A nanobody against an NADPH-dependent FMN reductase-like protein from Allacma fusca

The starting design was a 114-residue nanobody that sat against several helices of its target, an NADPH-dependent FMN reductase-like domain-containing protein from Allacma fusca, and reached the neighbouring strand and loops. All structures and binding outcomes described here were computational predictions, and none was measured.

Target sequence: MATPNKLKIVVFYGSTRTGRLVERVGAFVKKVLVDKGLEPLIFDPEEMNFEMLKCALHFYPNRDDAPQWLKDADAVIRDADGFLVVSTEYNSSIPPALSNMLDHFPPASFRHRPVGILTYAKGYWGGIRAGVVLKPFLSDFGLVTIPANCPIPTAGEVFDAAGNCKEERIAKRVERLVNELRWYSAALKSYRSIETLPPPPMNALA

Starting nanobody: QVQLVESGGGLVQVGGSLRLSCVVSGSASIISDNGWYRQAPGKRREMVADIDRSDVLYYAGSVKGRFTISRDNAKKTSYLQMNNVKPEDTGVYYCRLQKRLFYWGQGTQVTVSS

Predicted complex (target, then binder):
Amino acid sequence: MATPNKLKIVVFYGSTRTGRLVERVGAFVKKVLVDKGLEPLIFDPEEMNFEMLKCALHFYPNRDDAPQWLKDADAVIRDADGFLVVSTEYNSSIPPALSNMLDHFPPASFRHRPVGILTYAKGYWGGIRAGVVLKPFLSDFGLVTIPANCPIPTAGEVFDAAGNCKEERIAKRVERLVNELRWYSAALKSYRSIETLPPPPMNALA
Amino acid sequence: QVQLVESGGGLVQVGGSLRLSCVVSGSASIISDNGWYRQAPGKRREMVADIDRSDVLYYAGSVKGRFTISRDNAKKTSYLQMNNVKPEDTGVYYCRLQKRLFYWGQGTQVTVSS
């Protein structure tokens, strides 16, 4: 038996705007994930160039006809032990790049894994309203949202271009989120090896 | 079409050094997220080192202080400098490039002997 493998965490970025802060916030988050012994895999909608959704992977009549990049991305999702959303807030809600990216994939690819929610904003609310909206959205993919909250206010001042965090309180907040995500990821991974997963919902959208 | 070709593997003595190279060909650049992974027999592939598009460096705890990732964008080449190697560093080392797709090389064997 191999030594315990690192838990794989797929991280979803939520913005494609010019000058987006997710590059700074994401770099810090990636450092924390690596420092905690996790294996982050970044899904950046700008770099992966997710076009406006026309056909989600699970709606191709023959999966072989879906684009290879989409099938490869889905395979990464199915192999993940946990997920982390790193998102700003657009009009108190989920940014379009994030929802469009996630909607490409079947909920079955996410089911029974935990997801952490980190939100950020230039303002003092830290994207917390988007965080509230994200919970039911992510649950509809069969993800288990973890209890820890991680809103980050004034993110443009808190993080530098190299992903260093200037505020100890914020750094500890991110570390707490990651520690909890690690715990749930390990727990659910362990239990999936013991017991058969509950059957999926009857309709294809679940 | 993007291809990644690793080289520089081989036999190395415990405590020795080895430098791996990964050349990217085709239409891609090395600027995107680039990393080195390894797989020992009977184990899953694990991350060793990574450099993101902003040149931020990431290392697995088992190699921190001993291995260094770097890249030369003009040569489209990623490097993994392995110093003070240990028996547990034995395995097949894979280069990875993330763009829209996740691209992997075919791997290069590193064997650490006493």
């Amino acid at each position: 038996m191999a030594t315990p493998n690192k838990l794989k965490i797929v991280v979803f970025y939520g913005s494609t705007r010019t000058g987006r802060l997710v590059e700074r916030v994401g770099a810090f988050v990636k450092k924390v994930l690596v420092d905690k012994g996790l294996e982050p895999l970044i899904f950046d909608p700008e770099e992966m160039n997710f076009e406006m959704l026309k056909c989600a992977l699970h709606f191709y009549p023959n999966r072989d006809d879906a684009p290879q990049w989409l099938k490869d991305a889905d395979a990464v999702i199915r192999d993940a032990d946990g997920f982390l959303v790193v998102s700003t807030e657009y009009n108190s809600s989920i940014p379009p790049a994030l929802s469009n990216m996630l909607d490409h994939f079947p909920p079955a690819s996410f089911r029974h894994r935990p997801v952490g929610i980190l939100t950020y904003a230039k303002g003092y609310w830290g994207g917390i309203r988007a965080g509230v909206v994200l919970k039911p959205f992510l649950s509809d993919f069969g993800l288990v949202t973890i209890p820890a909250n991680c809103p980050i206010p004034t993110a443009g001042e808190v993080f530098d271009a190299a992903g260093n965090c200037k505020e100890e309180r914020i750094a500890k907040r991110v570390e707490r989120l990651v520690n909890e995500l690690r715990w749930y990821s390990a727990a659910l991974k362990s239990y999936r090896s013991i017991e058969t997963l509950p059957p999926p919902p009857m309709n294809a959208l679940a | 079409q993007v291809q990644l070709v690793e080289s520089g593997g081989g036999l190395v003595q415990v405590g020795g050094s080895l430098r791996l190279s990964c050349v990217v060909s085709g239409s891609a650049s090395i600027i995107s997220d680039n990393g080195w992974y390894r797989q020992a027999p009977g184990k899953r592939r694990e991350m060793v080192a990574d450099i993101d598009r902003s040149d931020v460096l990431y290392y697995a705890g088992s190699v921190k202080g001993r291995f260094t990732i770097s890249r030369d964008n003009a040569k489209k080449t990623s490097y993994l400098q392995m110093n003070n190697v240990k028996p547990e560093d034995t395995g097949v080392y894979y280069c990875r490039l993330q763009k829209r797709l996740f691209y992997w090389g075919q791997g290069t064997q590193v064997t650490v002997s006493s």

Residues are numbered sequentially along each chain, without an antibody numbering scheme. In the binder's CDR2, Y58 lay against the target's helical K30 and K31, D50 formed a salt bridge with target K30, and R53 formed another with target E47. In CDR3, Q98 hydrogen-bonded to the backbone of target I42, while R100, L101 and F102 covered a largely hydrophobic patch made of target F43, M48, W69 and V76. Each candidate made substitutions in the binder and was compared with the working design, the best one up to that point.

The first candidate combined N34V in CDR1 with S54N in CDR2, where neither original residue had a consistent contact with the target. The pair was predicted to be beneficial and was carried forward. V34 stayed clear of the target, but the binder's N54 hydrogen-bonded to target E23. The longer amide probably reached a carboxylate that serine could not, although a contribution from the valine could not be excluded.

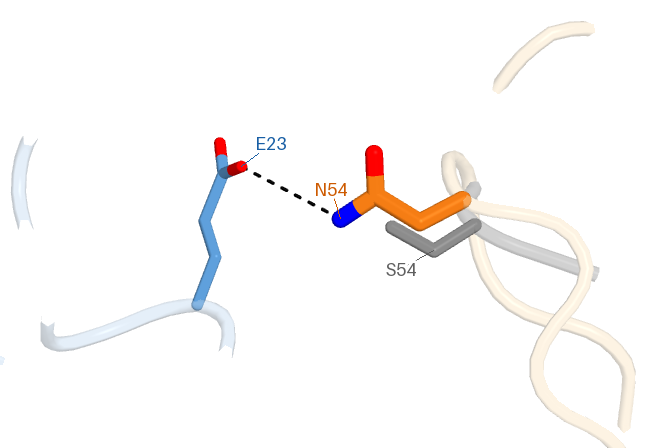
S54N is shown beside target E23, with the old side chain in gray, the new one in orange and the target in blue. In every panel, a dashed line is a polar contact in that particular model; the text counts only contacts that most of the models share.

Next came R53K and V56I. The binder's R53 had been paired with target E47, and V56 had rested against target A162. These substitutions were predicted to stabilize the complex and joined the working design. K53 lay against both target E23 and E47 and formed salt bridges with them, despite the positive target R20 nearby, while I56 kept the contact with A162. Lysine may have fitted better between the acids, though the larger isoleucine could also have helped.

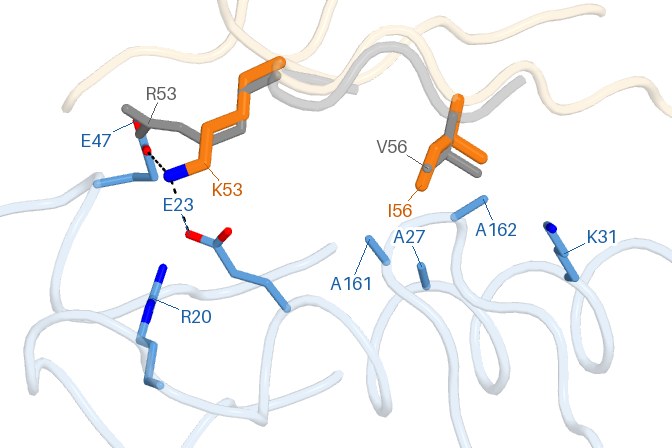
R53K and V56I are shown with target R20, E23, A27, K31, E47, A161 and A162.

Y58F removed the hydroxyl from the binder tyrosine lying against target K30 and K31. It was predicted to be deleterious and was dropped. The phenylalanine still met both lysines and also touched target A27, so lost packing did not explain the result. The hydroxyl itself seemed to matter on this partly polar surface.

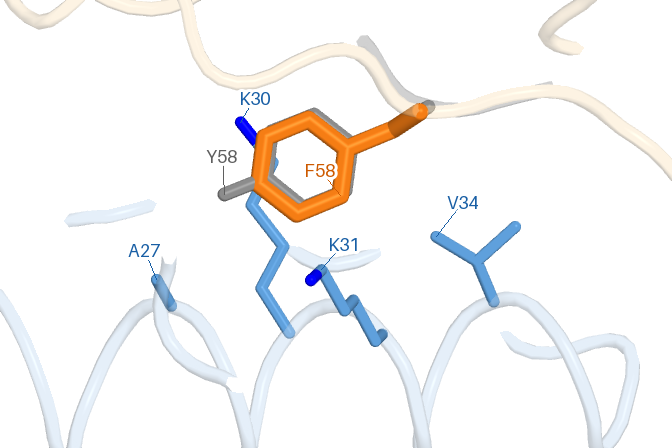
Y58F is shown with target A27, K30, K31 and V34.

Another candidate paired N54D with Y59F. In the working design's model, N54 only grazed target E23, and Y59 only grazed target V34. The pair was predicted to destabilize the complex strongly and was discarded. F59 remained peripheral, but D54 placed a negative charge beside target E23, and the binder's K53 lost its salt bridge to target E47. Repulsion between the acids was the likelier cause, although the substitutions were not separated.

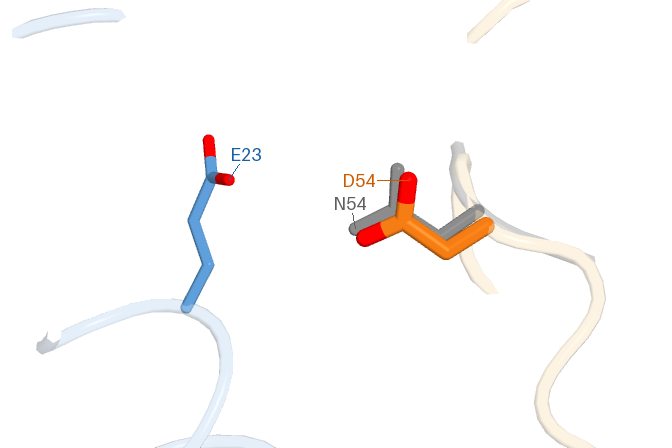
N54D is shown next to target E23.

L101H replaced a CDR3 leucine that leaned on target W69. This substitution was predicted to be highly beneficial and was adopted. Histidine kept the tryptophan contact, and other parts of the interface shifted. The binder's R100 gained a salt bridge to target E51, F102 reached target L41, and the backbone of framework M47 hydrogen-bonded to target E39, while binder D33 lost its salt bridge to target K30. A flat, polar ring may have suited the tryptophan better and let the loop settle more closely.

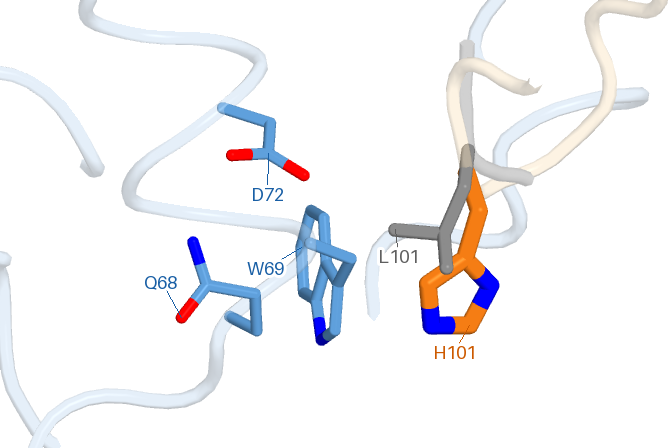
L101H is shown with target Q68, W69 and D72.

Y58P and R96Y then changed the binder tyrosine over target K30 and K31, along with a CDR3 arginine that brushed target L41. The combination was predicted to be strongly deleterious and was rejected. The nanobody could no longer be placed reliably, so no new contacts could be read. Proline removes the aromatic surface and constrains the backbone, which offered a plausible reason, but R96Y may have shared the blame.

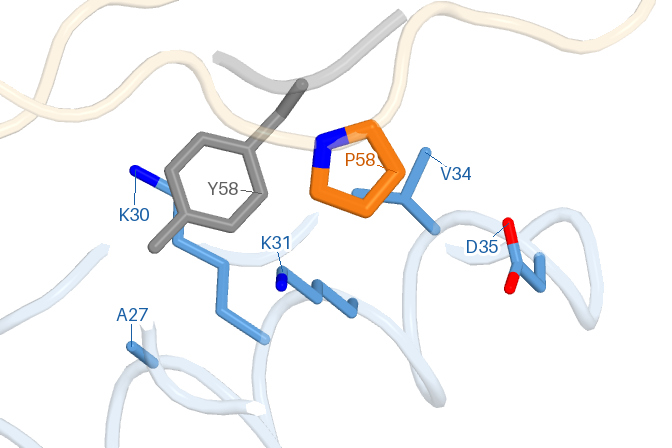
Y58P is shown with the variant laid onto the earlier design's pose, near target A27, K30, K31, V34 and D35.

D52N removed the charge from a CDR2 aspartate that had no regular partner on the target. It was predicted to be neutral, so the working design kept its aspartate. The asparagine found no partner either. The binder's Y58 gained a hydrogen bond to the backbone of target A27 and a contact with target V34, but these brought no clear predicted advantage.

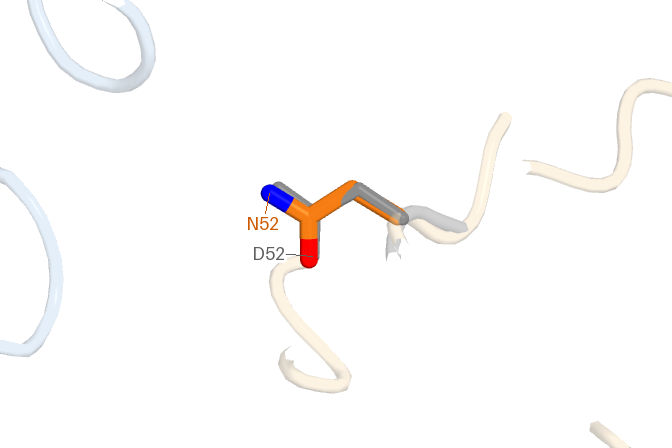
D52N is shown with no target residue close enough to be drawn.

The following candidate carried N54W, Y58S and R100Y. N54 had hydrogen-bonded to target E23, and Y58 had covered target K30 and K31. R100 had bonded to the backbone of target M48 and N49, lain against W69 and paired with E51. Together the substitutions were predicted to destabilize the complex severely, and none was kept. No trustworthy binding pose emerged. Polar bonds and packing had been put at risk in both CDR2 and CDR3, so no single change could be held responsible.

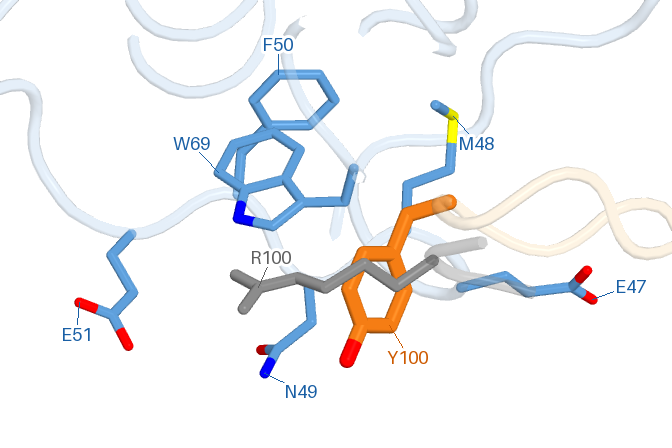
R100Y is shown with target E47, M48, N49, F50, E51 and W69.

I56L and F102N altered the binder isoleucine on target A162 and the phenylalanine nestled among target L41, F43, M48, D72, A73 and V76. This pair was predicted to be highly deleterious and was set aside. The position of the nanobody became uncertain. Putting a small amide into a mostly hydrophobic pocket seemed a greater disturbance than exchanging isoleucine for leucine, though that was only an inference.

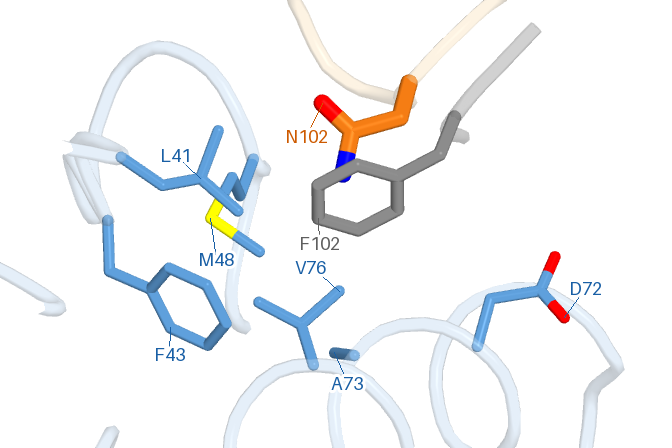
F102N is shown with target L41, F43, M48, D72, A73 and V76.

R96W, R100I and H101M all fell within CDR3. R96 had skimmed target L41, R100 had engaged the target's M48 to E51 stretch and W69, and H101 had also rested on W69. A large destabilization of the complex was predicted, and the working design stood. The modelling gave no dependable arrangement of the two proteins. Hydrophobic replacements could not reproduce the arginine's side-chain hydrogen bonds or charge, which may have been part of the cost.

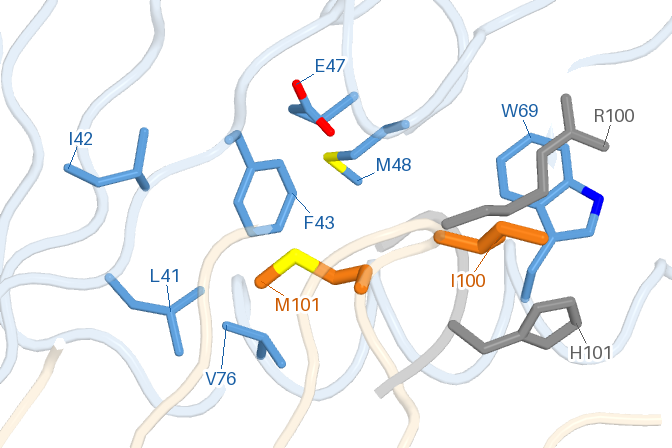
R100I and H101M are shown with target L41, I42, F43, E47, M48, W69 and V76.

Y59F, R100K and F102S changed the binder's light contact with target V34, its arginine along target M48 and N49, and its ring in the pocket by target F43. The set was predicted to be strongly deleterious and was not retained. F59 stayed marginal, K100 touched only target W69, and S102 lost hold of the pocket. The binder's M47 and Q98 also lost their hydrogen bonds to target E39 and I42, despite new contacts from binder R44 to target N5 and from H101 to target Q68. Lysine kept the charge but apparently could not replace arginine's bonding pattern, at least with the pocket vacated.

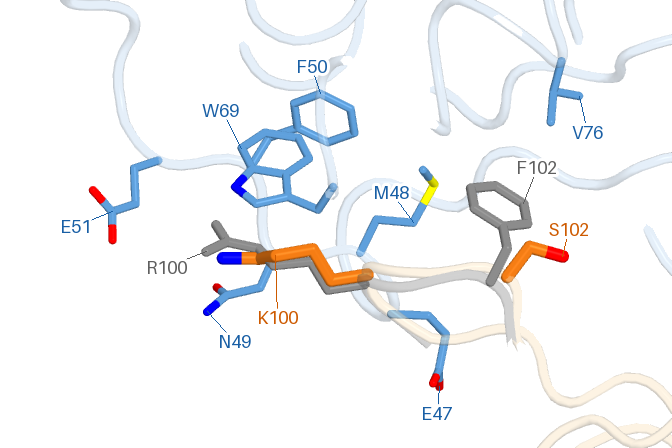
R100K and F102S are shown with target E47, M48, N49, F50, E51, W69 and V76.

R100I with F102R took arginine away from the target's M48 and N49 backbone and put one in place of the pocket-filling phenylalanine. The exchange was predicted to destabilize the complex greatly and was abandoned. I100 lay against target F43 and M48 and made a backbone hydrogen bond to target E47, but R102 found no lasting contact. The binder's M47 and Q98 again lost their hydrogen bonds, and K53 lost its bridge to target E47. The pocket probably had little to offer a charged side chain, and the interface rearranged.

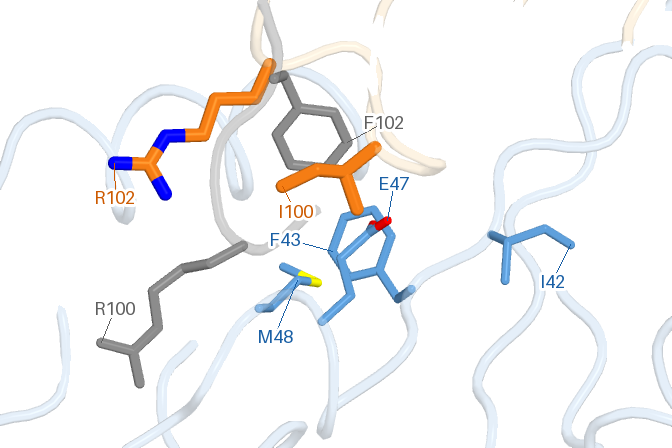
R100I and F102R are shown with the old binder laid onto the new pose, beside target I42, F43, E47 and M48.

R96I tested on its own the binder arginine at the fringe of target L41. It was predicted to be deleterious and was left out. Isoleucine made no persistent target contact, and the binder's M47 slipped off target V34. So faint an original contact hardly explained the result, and R96 may instead have supported the nanobody's own shape.

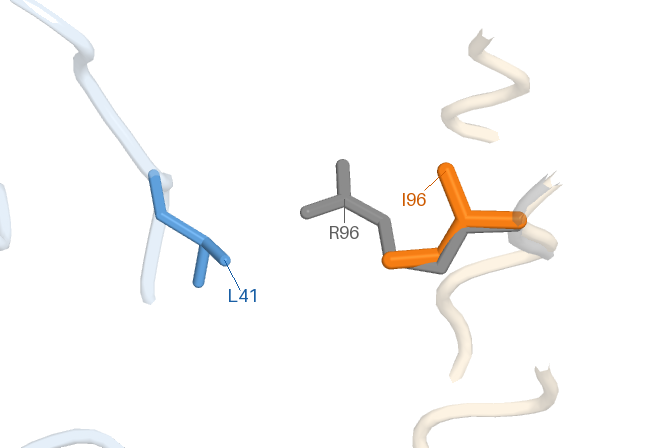
R96I is shown near target L41.

R100S and F102L shortened the binder residues that gripped the target's M48 to E51 stretch and its pocket by F43. They were predicted to be markedly deleterious and were not carried forward. S100 touched target M48 and bonded backbone to backbone with target E47, while L102 only just reached target V76. New salt bridges from binder R44 to target D79 and D81 did not make up the difference. Leucine's weak contact suggested that the pocket needed size and shape as well as hydrophobicity, although R100 had changed too.

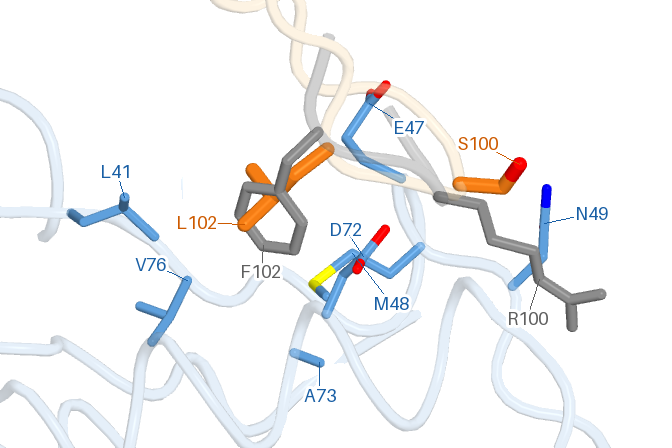
R100S and F102L are shown with target L41, E47, M48, N49, D72, A73 and V76.

A28I and S32A in CDR1 were then combined with D52N. Of the original residues, only S32 touched the target, lightly, at E47. The combination was predicted to stabilize the complex and became the working design. I28 and A32 had no sustained contacts, and N52 brushed target A27. The binder's Y58 again bonded to the backbone of target A27 and met target V34, and R44 paired with target D79. Since D52N alone had been predicted to be neutral, the CDR1 changes probably contributed indirectly, perhaps through loop shape.

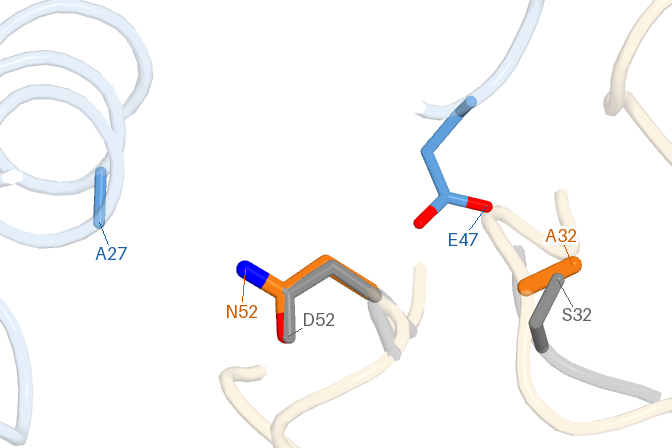
S32A and D52N are shown with target A27 and E47.

N52L replaced the binder asparagine that skirted target A27. It was predicted to be deleterious, and the asparagine stayed. Leucine made only glancing contact with target K30, and the binder's N54 lost its hydrogen bond to target E23. A small polar residue here, whether aspartate or asparagine, may have helped to hold CDR2 in position.

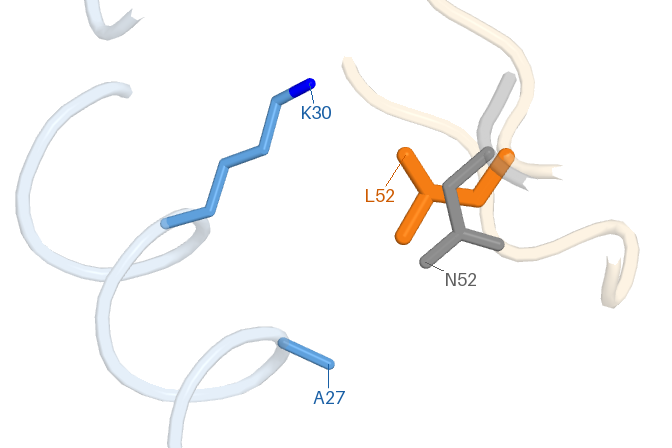
N52L is shown with target A27 and K30.

Y58M came together with F102V. The binder's Y58 had bonded to the backbone of target A27 and covered K30, K31 and V34, while F102 had filled the pocket around target F43 and V76. The pair was predicted to destabilize the complex severely and was rejected. No convincing pose was found. Both replacements were hydrophobic, so the loss of the broad rings and the tyrosine hydroxyl was a reasonable explanation, though their shares were unknown.

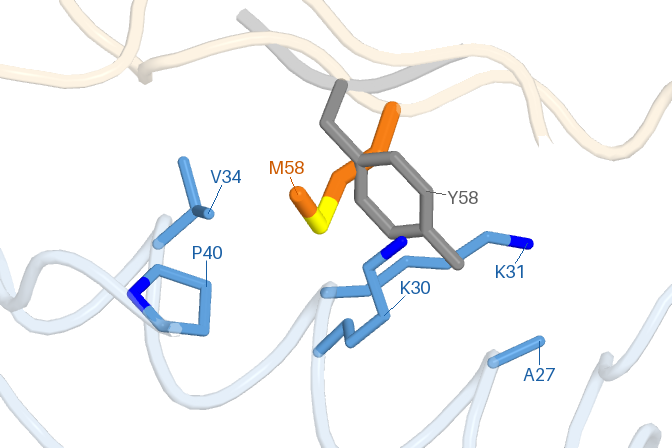
Y58M is shown with target A27, K30, K31, V34 and P40.

The best design overall therefore carried A28I, S32A, N34V, D52N, R53K, S54N, V56I and L101H. It was predicted to form a much more stable complex than the starting design, and its interface was modelled with confidence.

Final nanobody: QVQLVESGGGLVQVGGSLRLSCVVSGSISIIADVGWYRQAPGKRREMVADINKNDILYYAGSVKGRFTISRDNAKKTSYLQMNNVKPEDTGVYYCRLQKRHFYWGQGTQVTVSS

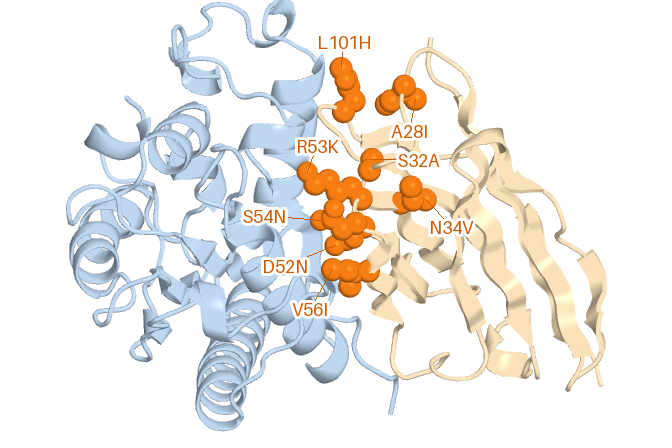
The whole final complex is shown with the target in pale blue, the binder in pale orange and the side chains that differ from the start as orange spheres.

On this target, the predictions favored a CDR3 with phenylalanine at 102 in the pocket around target L41, F43, M48 and V76, arginine at 100 bonding to the backbone of target M48 and N49, and histidine at 101 against target W69. Histidine's predicted benefit was shown in isolation, whereas positions 100 and 102 were only ever changed alongside others. In CDR2, the predictions favored tyrosine at 58, hydroxyl included, across the target helix from A27 to V34. They also favored lysine at 53 between target E23 and E47, a neutral hydrogen-bond donor at 54, isoleucine at 56 against target A162, and a small polar residue at 52. The binder's D50, K64 and Q98 went untested but held target K30, D35 and I42 in both the starting and final models. The predictions argued against an acid beside target E23, a smaller or charged side chain in the hydrophobic pocket, and replacing the binder's R96, R100 or Y58.